A binder to the Mediator of DNA damage checkpoint protein 1-like (from Amniota) had to cover a site where exposed strand backbone, nonpolar side chains and polar loops lay close together. The chemical problem was to bury greasy surface without stranding polar groups that water would otherwise satisfy. Nothing here was measured: all structures and outcomes were computed.

Target sequence: MQLRHVRTLLTPQYGRKSYMVKGMAFSPDSTKIAIGQTDNIIYVYKIGEEWGDKKVICNKFIQTSAVTCLLWPAENIIVFGLAEGKVRLANTKTNKSSTIYGTDSFVVSLTSNVSGKGILSGHADGTIVRYFFDDEGSGESQGKLVTHPCPPYALTWASSSVVAAGCDKKIIAYGKEGHIIQTFDYSRDPLEKEFTTAVTSPGGQSVVIGSYDRYGA

Starting binder, an 88-residue minibinder: SDEIRIFILWRKKGKWFIQTVPLSEIASLDRETKMAAIALLLQMMRGAKKKKKKTKDGNVIIKFTTPDDEFEFDMPLKDFLKLFGLSQ

Predicted complex (target, then binder):
Amino acid sequence: MQLRHVRTLLTPQYGRKSYMVKGMAFSPDSTKIAIGQTDNIIYVYKIGEEWGDKKVICNKFIQTSAVTCLLWPAENIIVFGLAEGKVRLANTKTNKSSTIYGTDSFVVSLTSNVSGKGILSGHADGTIVRYFFDDEGSGESQGKLVTHPCPPYALTWASSSVVAAGCDKKIIAYGKEGHIIQTFDYSRDPLEKEFTTAVTSPGGQSVVIGSYDRYGA
Amino acid sequence: SDEIRIFILWRKKGKWFIQTVPLSEIASLDRETKMAAIALLLQMMRGAKKKKKKTKDGNVIIKFTTPDDEFEFDMPLKDFLKLFGLSQ
């Protein structure tokens, strides 16, 4: 299988001031991109078809604190985490945002399930919280799923498991009720680094986990 | 020797199996796992140099660098956008 060149529409500078990008997510139909920056604003741009196309702002969501994570799991629904521990929803159709739940603990990770109908948030205190956008779509309970032993910076939601990892160099797979299915312990491996990132394959059958921040530093 | 490696977990018959894979072997993975691995690399290399190379077919070059080697992935925009969606 051969990968081909892809034209990127992203420019690192928006406006006169240089703001650090905290999160980016493409809309499900790939026509728009959401960008959360250190200026506490989420911008939604229409993606141009050609390099240098004029940027079109579709939405602007002003927040009271820094955006730490950003996700676009379903049409018109952007989910993001704030440093203060709130998880919020921005609706691109209504142009309004609201808090869907919050904790007292910094949001360190966000991920969606394979269908895009549910999300998980990971928090600095180890808490993993489950939320579904549509009561009719899930049937599953919402709220605290489990407390992970460390901040789950590497958090992903595979077809039948929640996989979480972090600074203790352990990878834990949790079941639907938060029970531990399996633990992979690398804390005694002198070559291993802290886990920082996890991604689930499109079909939900595989998970990849990485630790590049500490590798070869 | 391998400088950067990733952990791959696969689900079979209700159990997870785990393997470490160096970056040089990512191209040999099945399509779905390869897409997840590339998405992981994009997320891990936040601020990584994305060199835009204009091509006649509109593809994007994504470049990853190790001390021993450089990897370039040439992909259509549609595939890049899918990988970017997986990085969340």
């Amino acid at each position: 299988m051969q990968l081909r060149h892809v034209r990127t529409l992203l420019t690192p500078q928006y406006g006169r001031k240089s703001y650090m990008v905290k999160g980016m997510a493409f809309s499900p139909d790939s026509t728009k991109i959401a960008i959360g920056q250190t200026d506490n604003i989420i911008y939604v741009y229409k993606i141009g078809e050609e390099w240098g196309d004029k940027k079109v702002i579709c939405n602007k969501f002003i927040q009271t604190s820094a955006v730490t994570c950003l996700l676009w799991p379903a049409e018109n629904i952007i989910v993001f985490g704030l440093a203060e521990g709130k998880v919020r929803l921005a609706n691109t159709k209504t142009n309004k945002s609201s808090t869907i739940y919050g904790t007292d603990s910094f949001v360190v990770s966000l991920t969606s399930n394979v269908s895009g109908k549910g999300i998980l948030s990971g928090h600095a205190d180890g808490t993993i919280v489950r939320y579904f956008f549509d009561d009719e779509g899930s049937g599953e309970s919402q709220g605290k799923l489990v407390t992970h032993p460390c901040p789950p910076y590497a958090l992903t939601w595979a077809s039948s498991s929640v996989v979480a990892a972090g600074c203790d160099k352990k990878i834990i797979a949790y079941g639907k009720e938060g029970h531990i299915i399996q633990t992979f312990d690398y804390s005694r491996d002198p070559l291993e680094k802290e886990f920082t990132t996890a991604v689930t394959s499109p079909g939900g059958q595989s998970v990849v986990i990485g630790s590049y921040d500490r590798y070869g530093a | 020797s391998d400088e950067i490696r990733i952990f791959i977990l696969w689900r079979k018959k209700g159990k997870w199996f785990i393997q470490t894979v160096p970056l040089s072997e990512i191209a040999s993975l099945d399509r779905e796992t390869k897409m997840a691995a590339i998405a992981l690399l994009l997320q891990m290399m936040r601020g990584a140099k994305k060199k835009k190379k204009k091509t006649k077919d509109g593809n994007v070059i994504i470049k990853f660098t190790t001390p021993d080697d450089e990897f370039e992935f040439d992909m259509p925009l549609k595939d890049f956008l899918k990988l970017f969606g997986l990085s969340q």

The binder's first strand paired with the target strand around Val207 and Ile209, and its second helix lay alongside. Mutated residues always belong to the binder, and their contact partners to the target.

## Variant 1: positions 18 and 36

Ile18, a strand residue touching target Phe184 and Tyr186, became Ala, and helical Ala36, against Ser201 and Val208, became Leu. The variant underperformed the start in silico. Ala18 lost Tyr186, and although Leu36 reached Val199 and Thr200, binder Glu32 and Thr33 lost their hydrogen bonds, perhaps because the added bulk displaced their helix.

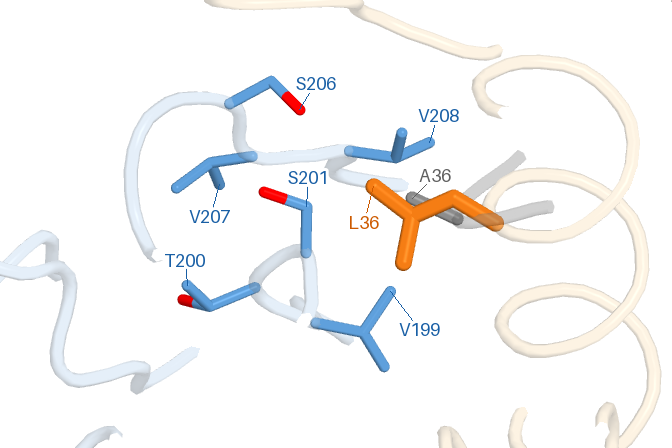
Ala36 to Leu near target Val199, Ser201 and Val208, with the old side chain gray, the new one orange and target residues blue. The close-ups each come from a single predicted structure, whose polar contacts are dashed; a bond that most other predictions lack is treated as absent in the text.

## Variant 2: positions 2 and 31

Asp2, whose loop backbone bonded to target Tyr215, became Glu, and Arg31, a helical residue without stable contacts, became Lys. No change was predicted. The pose moved and neither new residue held the target, suggesting that the Tyr215 bond mattered little.

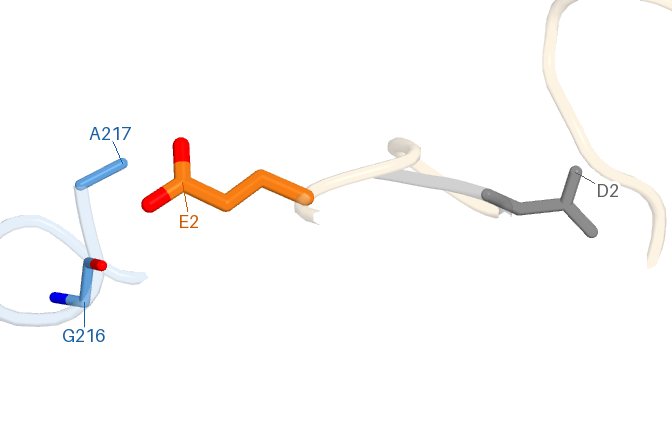
Asp2 to Glu near target Gly216 and Ala217, with the old binder laid onto the new pose.

## Variant 3: positions 16 and 75

Trp16 to Leu replaced a second-strand ring that lay against target Ala158, Phe184 and Val207 and hydrogen-bonded to Ser161. Met75 to Asp lay outside the interface. A predicted loss followed. Leu16 touched only Gln182 and Phe184, probably lacking the indole's breadth and its donor, though the charge of Asp75 may also have disturbed the fold.

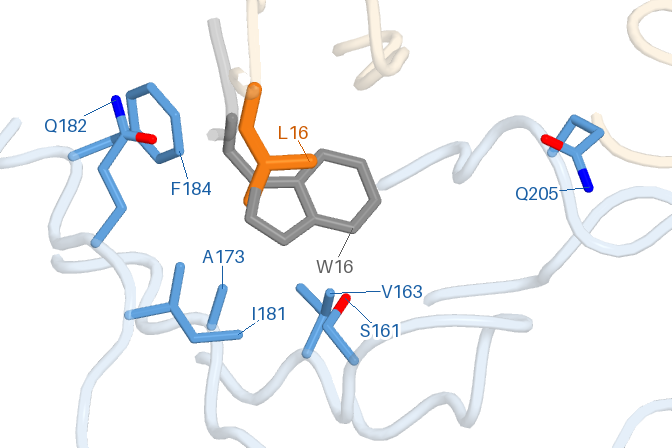
Trp16 to Leu among target Ser161, Val163, Gln182 and Phe184.

## Variant 4: positions 68 and 84

Asp68 to Asn neutralized a loop residue clear of the target, and Phe84 to Gln altered a third-helix contact with target Phe26. This pair outperformed the start in silico and became the running best. Gln84 still touched Phe26, while a shifted pose gave binder Glu3 and Arg5 backbone bonds to Asp213 and Ser211. The longer strand pairing may have helped, but neither mutation's local contacts explained it.

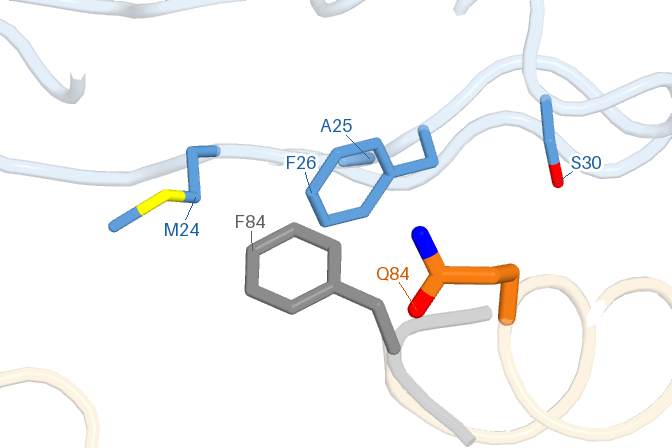
Phe84 to Gln beside target Ala25, Phe26 and Ser30.

## Variant 5: positions 4, 9 and 39

In the first strand, Ile4, against target Tyr212, became Phe, and Leu9, against Phe184 and Ile209, became His. Ala39, which grazed Val199, became Pro. The predicted loss was large, and the binder could not be placed reliably. Proline may have broken the second helix, or histidine suited its nonpolar surroundings poorly.

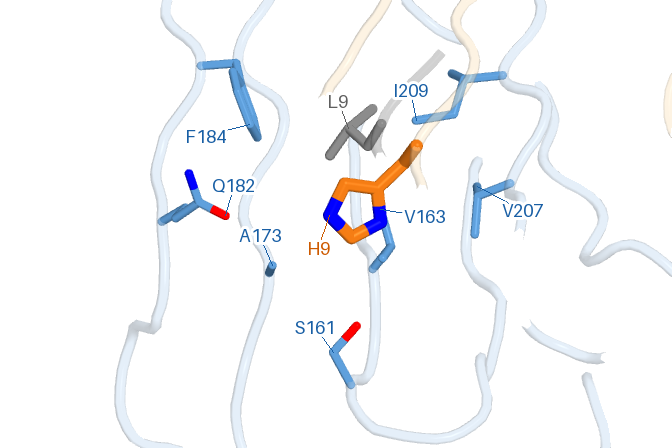
Leu9 to His near target Phe184, Val207 and Ile209.

## Variant 6: positions 36 and 46

Ala36, touching target Ser201, became Thr, and Arg46, a loop residue brushing Gly23 and Met24, became Lys. The prediction stayed level with the running best. Thr36 added Val199, Thr200 and Val208, while Lys46 made no lasting contact. Position 36 apparently had room for modest growth.

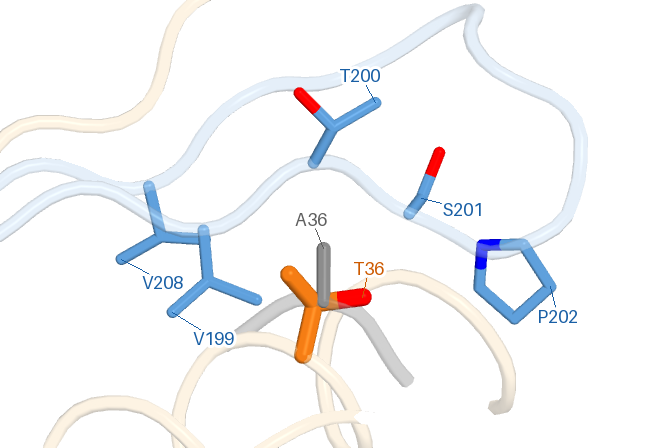
Ala36 to Thr near target Val199, Thr200, Ser201 and Val208.

## Variant 7: positions 3, 11 and 15

Glu3, backbone-bonded to target Asp213 but near its like charge, became Leu. Arg11, bonded to Ser161 and Gln205, became His, and Lys15, skimming Gln182, became Gly. Neither gain nor loss was predicted. Leu3 shed the charge, His11 bonded to Ser160, and both kept their backbone pairing, which may have mattered more than either side chain.

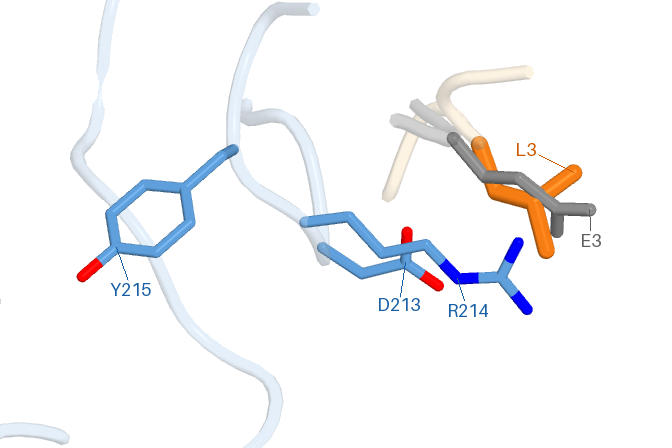
Glu3 to Leu near target Asp213, Arg214 and Tyr215.

## Variant 8: positions 7 and 81

Phe7 to Tyr added a hydroxyl to a first-strand ring lying against target Tyr186, Glu192 and Phe195. Leu81 to Gln changed a third-helix contact with Ser30. In silico, the variant roughly matched the running best. Tyr7 kept its aromatic neighbors and hydrogen-bonded to Glu192, and Gln81 bonded to Ser30. The new bonds perhaps only repaid the cost of displacing water.

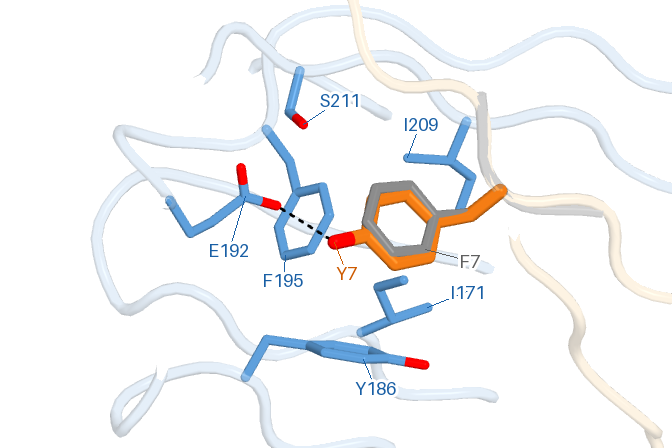
Phe7 to Tyr among target Tyr186, Glu192 and Phe195.

## Variant 9: positions 11, 40 and 71

Arg11, bonded to target Ser161 and Gln205, became Trp. Helical Leu40, spanning Thr197 to Val199 and Val208 to Gly210, became Val, and Phe71, off the interface, became Tyr. The result was a predicted gain, and all three were carried forward. Trp11 engaged Ser160 and Gln205, much as histidine had without benefit. Val40 kept Thr197, Val199 and Val208, and binder Ala36 and Trp16 reached Val199 and Val163, respectively. The smaller valine may have let the helix settle, though its contribution was not isolated.

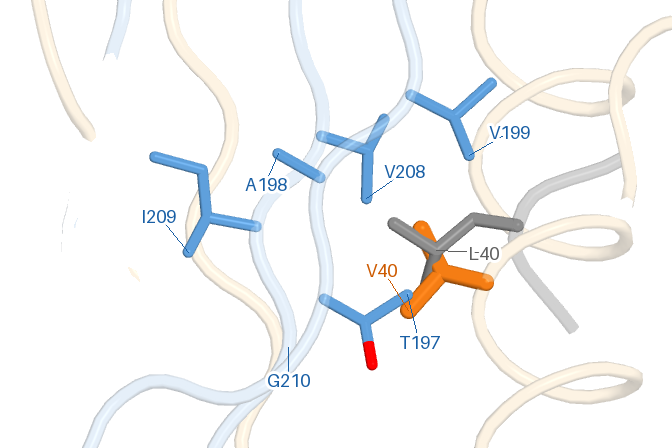
Leu40 to Val against target Thr197, Val199 and Val208.

## Variant 10: positions 9, 32 and 81

Leu9, against target Phe184, Val207 and Ile209, became Ala. Helical Glu32, contacting Pro202 and the Gly203 backbone, became Gln, and Leu81, just reaching Ser30, became Ile. The predicted outcome was essentially unchanged. Gln32 preserved its contacts, and Ile81 touched Asp29 and Ser30. Ala9 retained only the backbone bond to Val207, so leucine's packing seemed dispensable, unless the other mutations compensated.

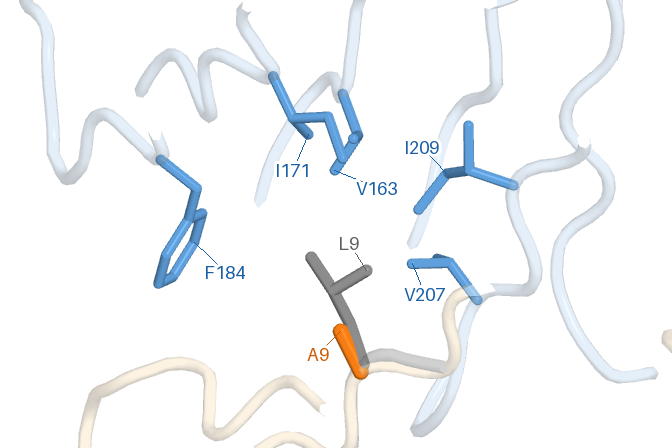
Leu9 to Ala near target Phe184, Val207 and Ile209.

## Variant 11: positions 36 and 44

Both mutations lay in the second helix: Ala36 to Asp, facing target Val199, Ser201 and Val208, and Met44 to Arg, facing Thr197 and Gly210 to Tyr212. The variant underperformed badly in silico. Asp36 kept only Val208, Arg44 lost Tyr212, and the binder's backbone bonds to Ser211 and Asp213 disappeared. Burying charges against this uncharged surface was probably costly.

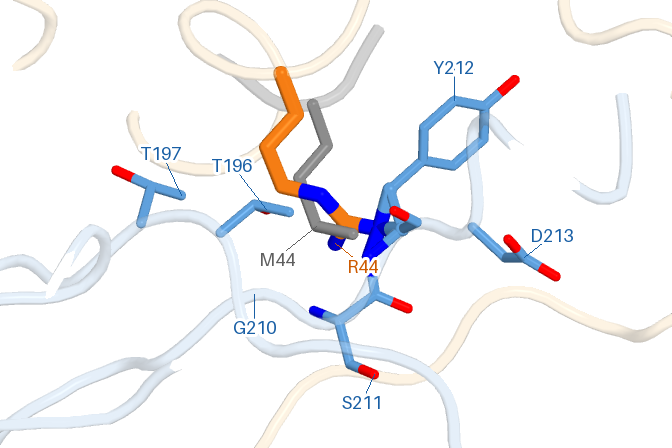
Met44 to Arg near target Thr197, Gly210, Ser211 and Tyr212.

## Variant 12: positions 16 and 40

Trp16, nested among target Ala158, Val163, Phe184 and Val207, became Asn, as did Val40, against Thr197, Val199 and Val208. The calculation returned a predicted loss. Asn16 held only Gln182, while Asn40 kept its neighbors and bonded to Thr197. Hydrogen bonds apparently could not replace nonpolar burial, consistent with the earlier loss when leucine replaced Trp16.

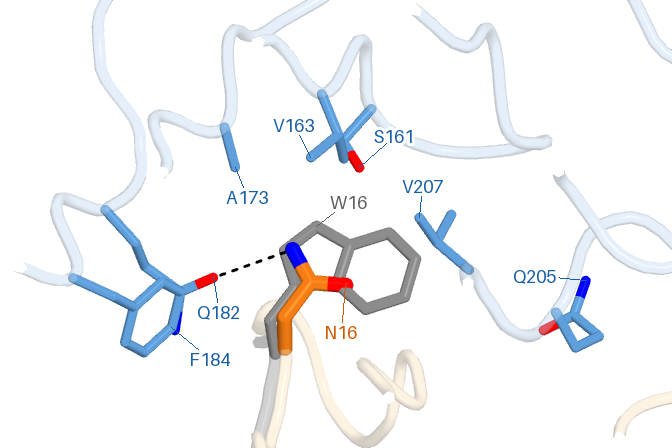
Trp16 to Asn among target Val163, Gln182, Phe184 and Val207.

## Variant 13: positions 9, 44 and 81

Leu9, against target Phe184, Val207 and Ile209, became Val. Met44, lying across Thr197 and Gly210 to Tyr212, became Gln, and Leu81, at the edge of Ser30, became His. A large predicted loss resulted. Val9 kept only its backbone bond, His81 touched Ser30, and Gln44 bonded to Thr196 and Gly210 but lost the backbone bond to Tyr212. Since Ala9 and other residues at 81 had been tolerated, the polar replacement of Met44 was the likeliest cause.

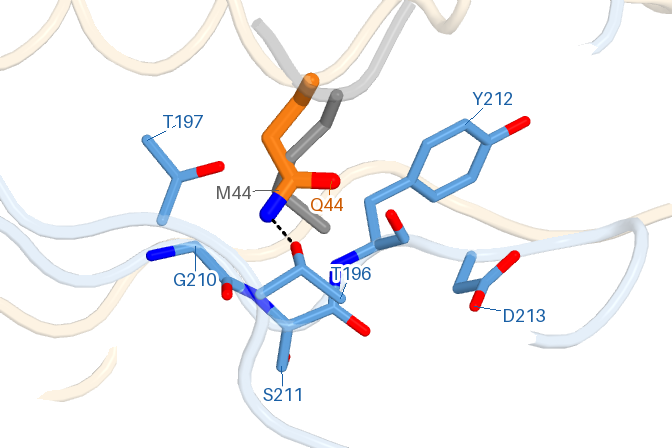
Met44 to Gln near target Thr196, Thr197, Gly210 and Tyr212.

## Variant 14: positions 9 and 36

Phe replaced both Leu9, beside target Phe184, Val207 and Ile209, and Ala36, beside Val199, Ser201 and Val208. The variant fell far below the running best in silico, and no dependable complex emerged. Either ring may have overfilled its space, since only smaller residues had been tolerated at these positions.

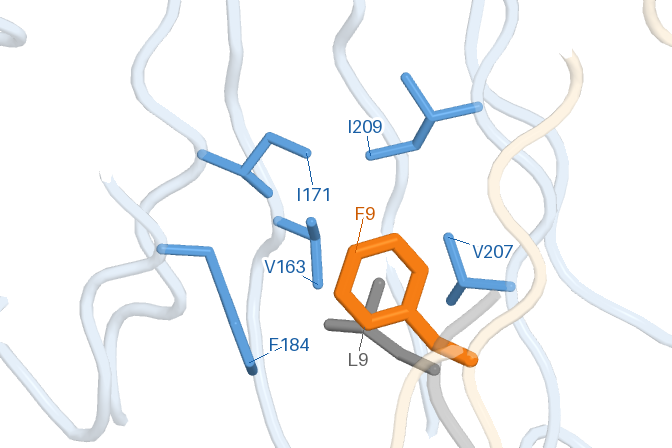
Leu9 to Phe near target Val163, Phe184, Val207 and Ile209.

## Variant 15: positions 3, 4 and 85

Glu3, backbone-bonded to target Asp213, became Gly, and Ile4, against Tyr212, became Val. Gly85, without steady contacts in the third helix, became Gln. Together they brought a predicted gain and were kept. Gly3 and Val4 preserved their contacts, while Gln85 rested on Pro28 and hydrogen-bonded to Ser30 and the backbones of Ser27 and Pro28. This new attachment to the target loop plausibly helped, although it was not tested alone.

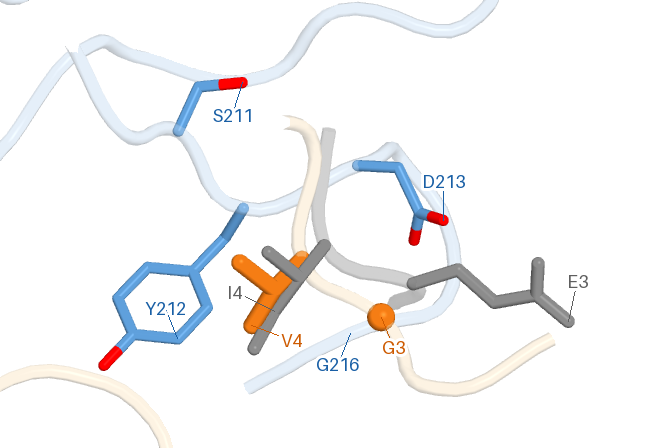
Glu3 to Gly and Ile4 to Val near target Ser211, Tyr212 and Asp213.

## What the predictions favor

Variant 15 was the best design overall and far outperformed the start in silico, with a confidently modelled interface. It carried Gly3, Val4, Trp11, Val40, Asn68, Tyr71, Gln84 and Gln85.

Final sequence: SDGVRIFILWWKKGKWFIQTVPLSEIASLDRETKMAAIAVLLQMMRGAKKKKKKTKDGNVIIKFTTPNDEYEFDMPLKDFLKLQQLSQ

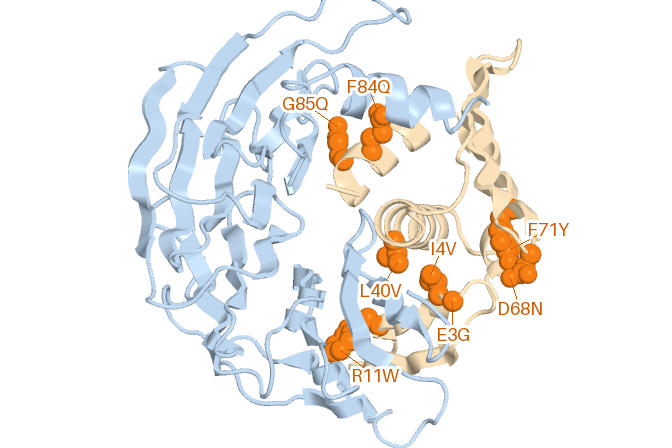
The final complex, with the target pale blue, the binder pale orange and side chains differing from the start as orange spheres.

The predictions favored a binder strand whose positions 3, 5, 7, 9 and 11 paired with the target backbone from Asp213 to Gln205. Around it, they favored an aromatic residue at 7 against target Tyr186 and Phe195, and tryptophan at 16 against Val163, Phe184 and Val207. On the second helix, the preferred face had a small uncharged residue at 36, a compact nonpolar one at 40 and methionine at 44, covering target Thr197, Val199, Val208 and Tyr212. Trp11 near target Ser160 and glutamines at 84 and 85, near Phe26 to Ser30, accompanied predicted gains.

The changes to avoid, each inferred from combined mutations, were shrinking binder Trp16, adding bulky rings at 9 or 36, placing proline in the second helix, and introducing charge at 36 or polar side chains at 40 and 44.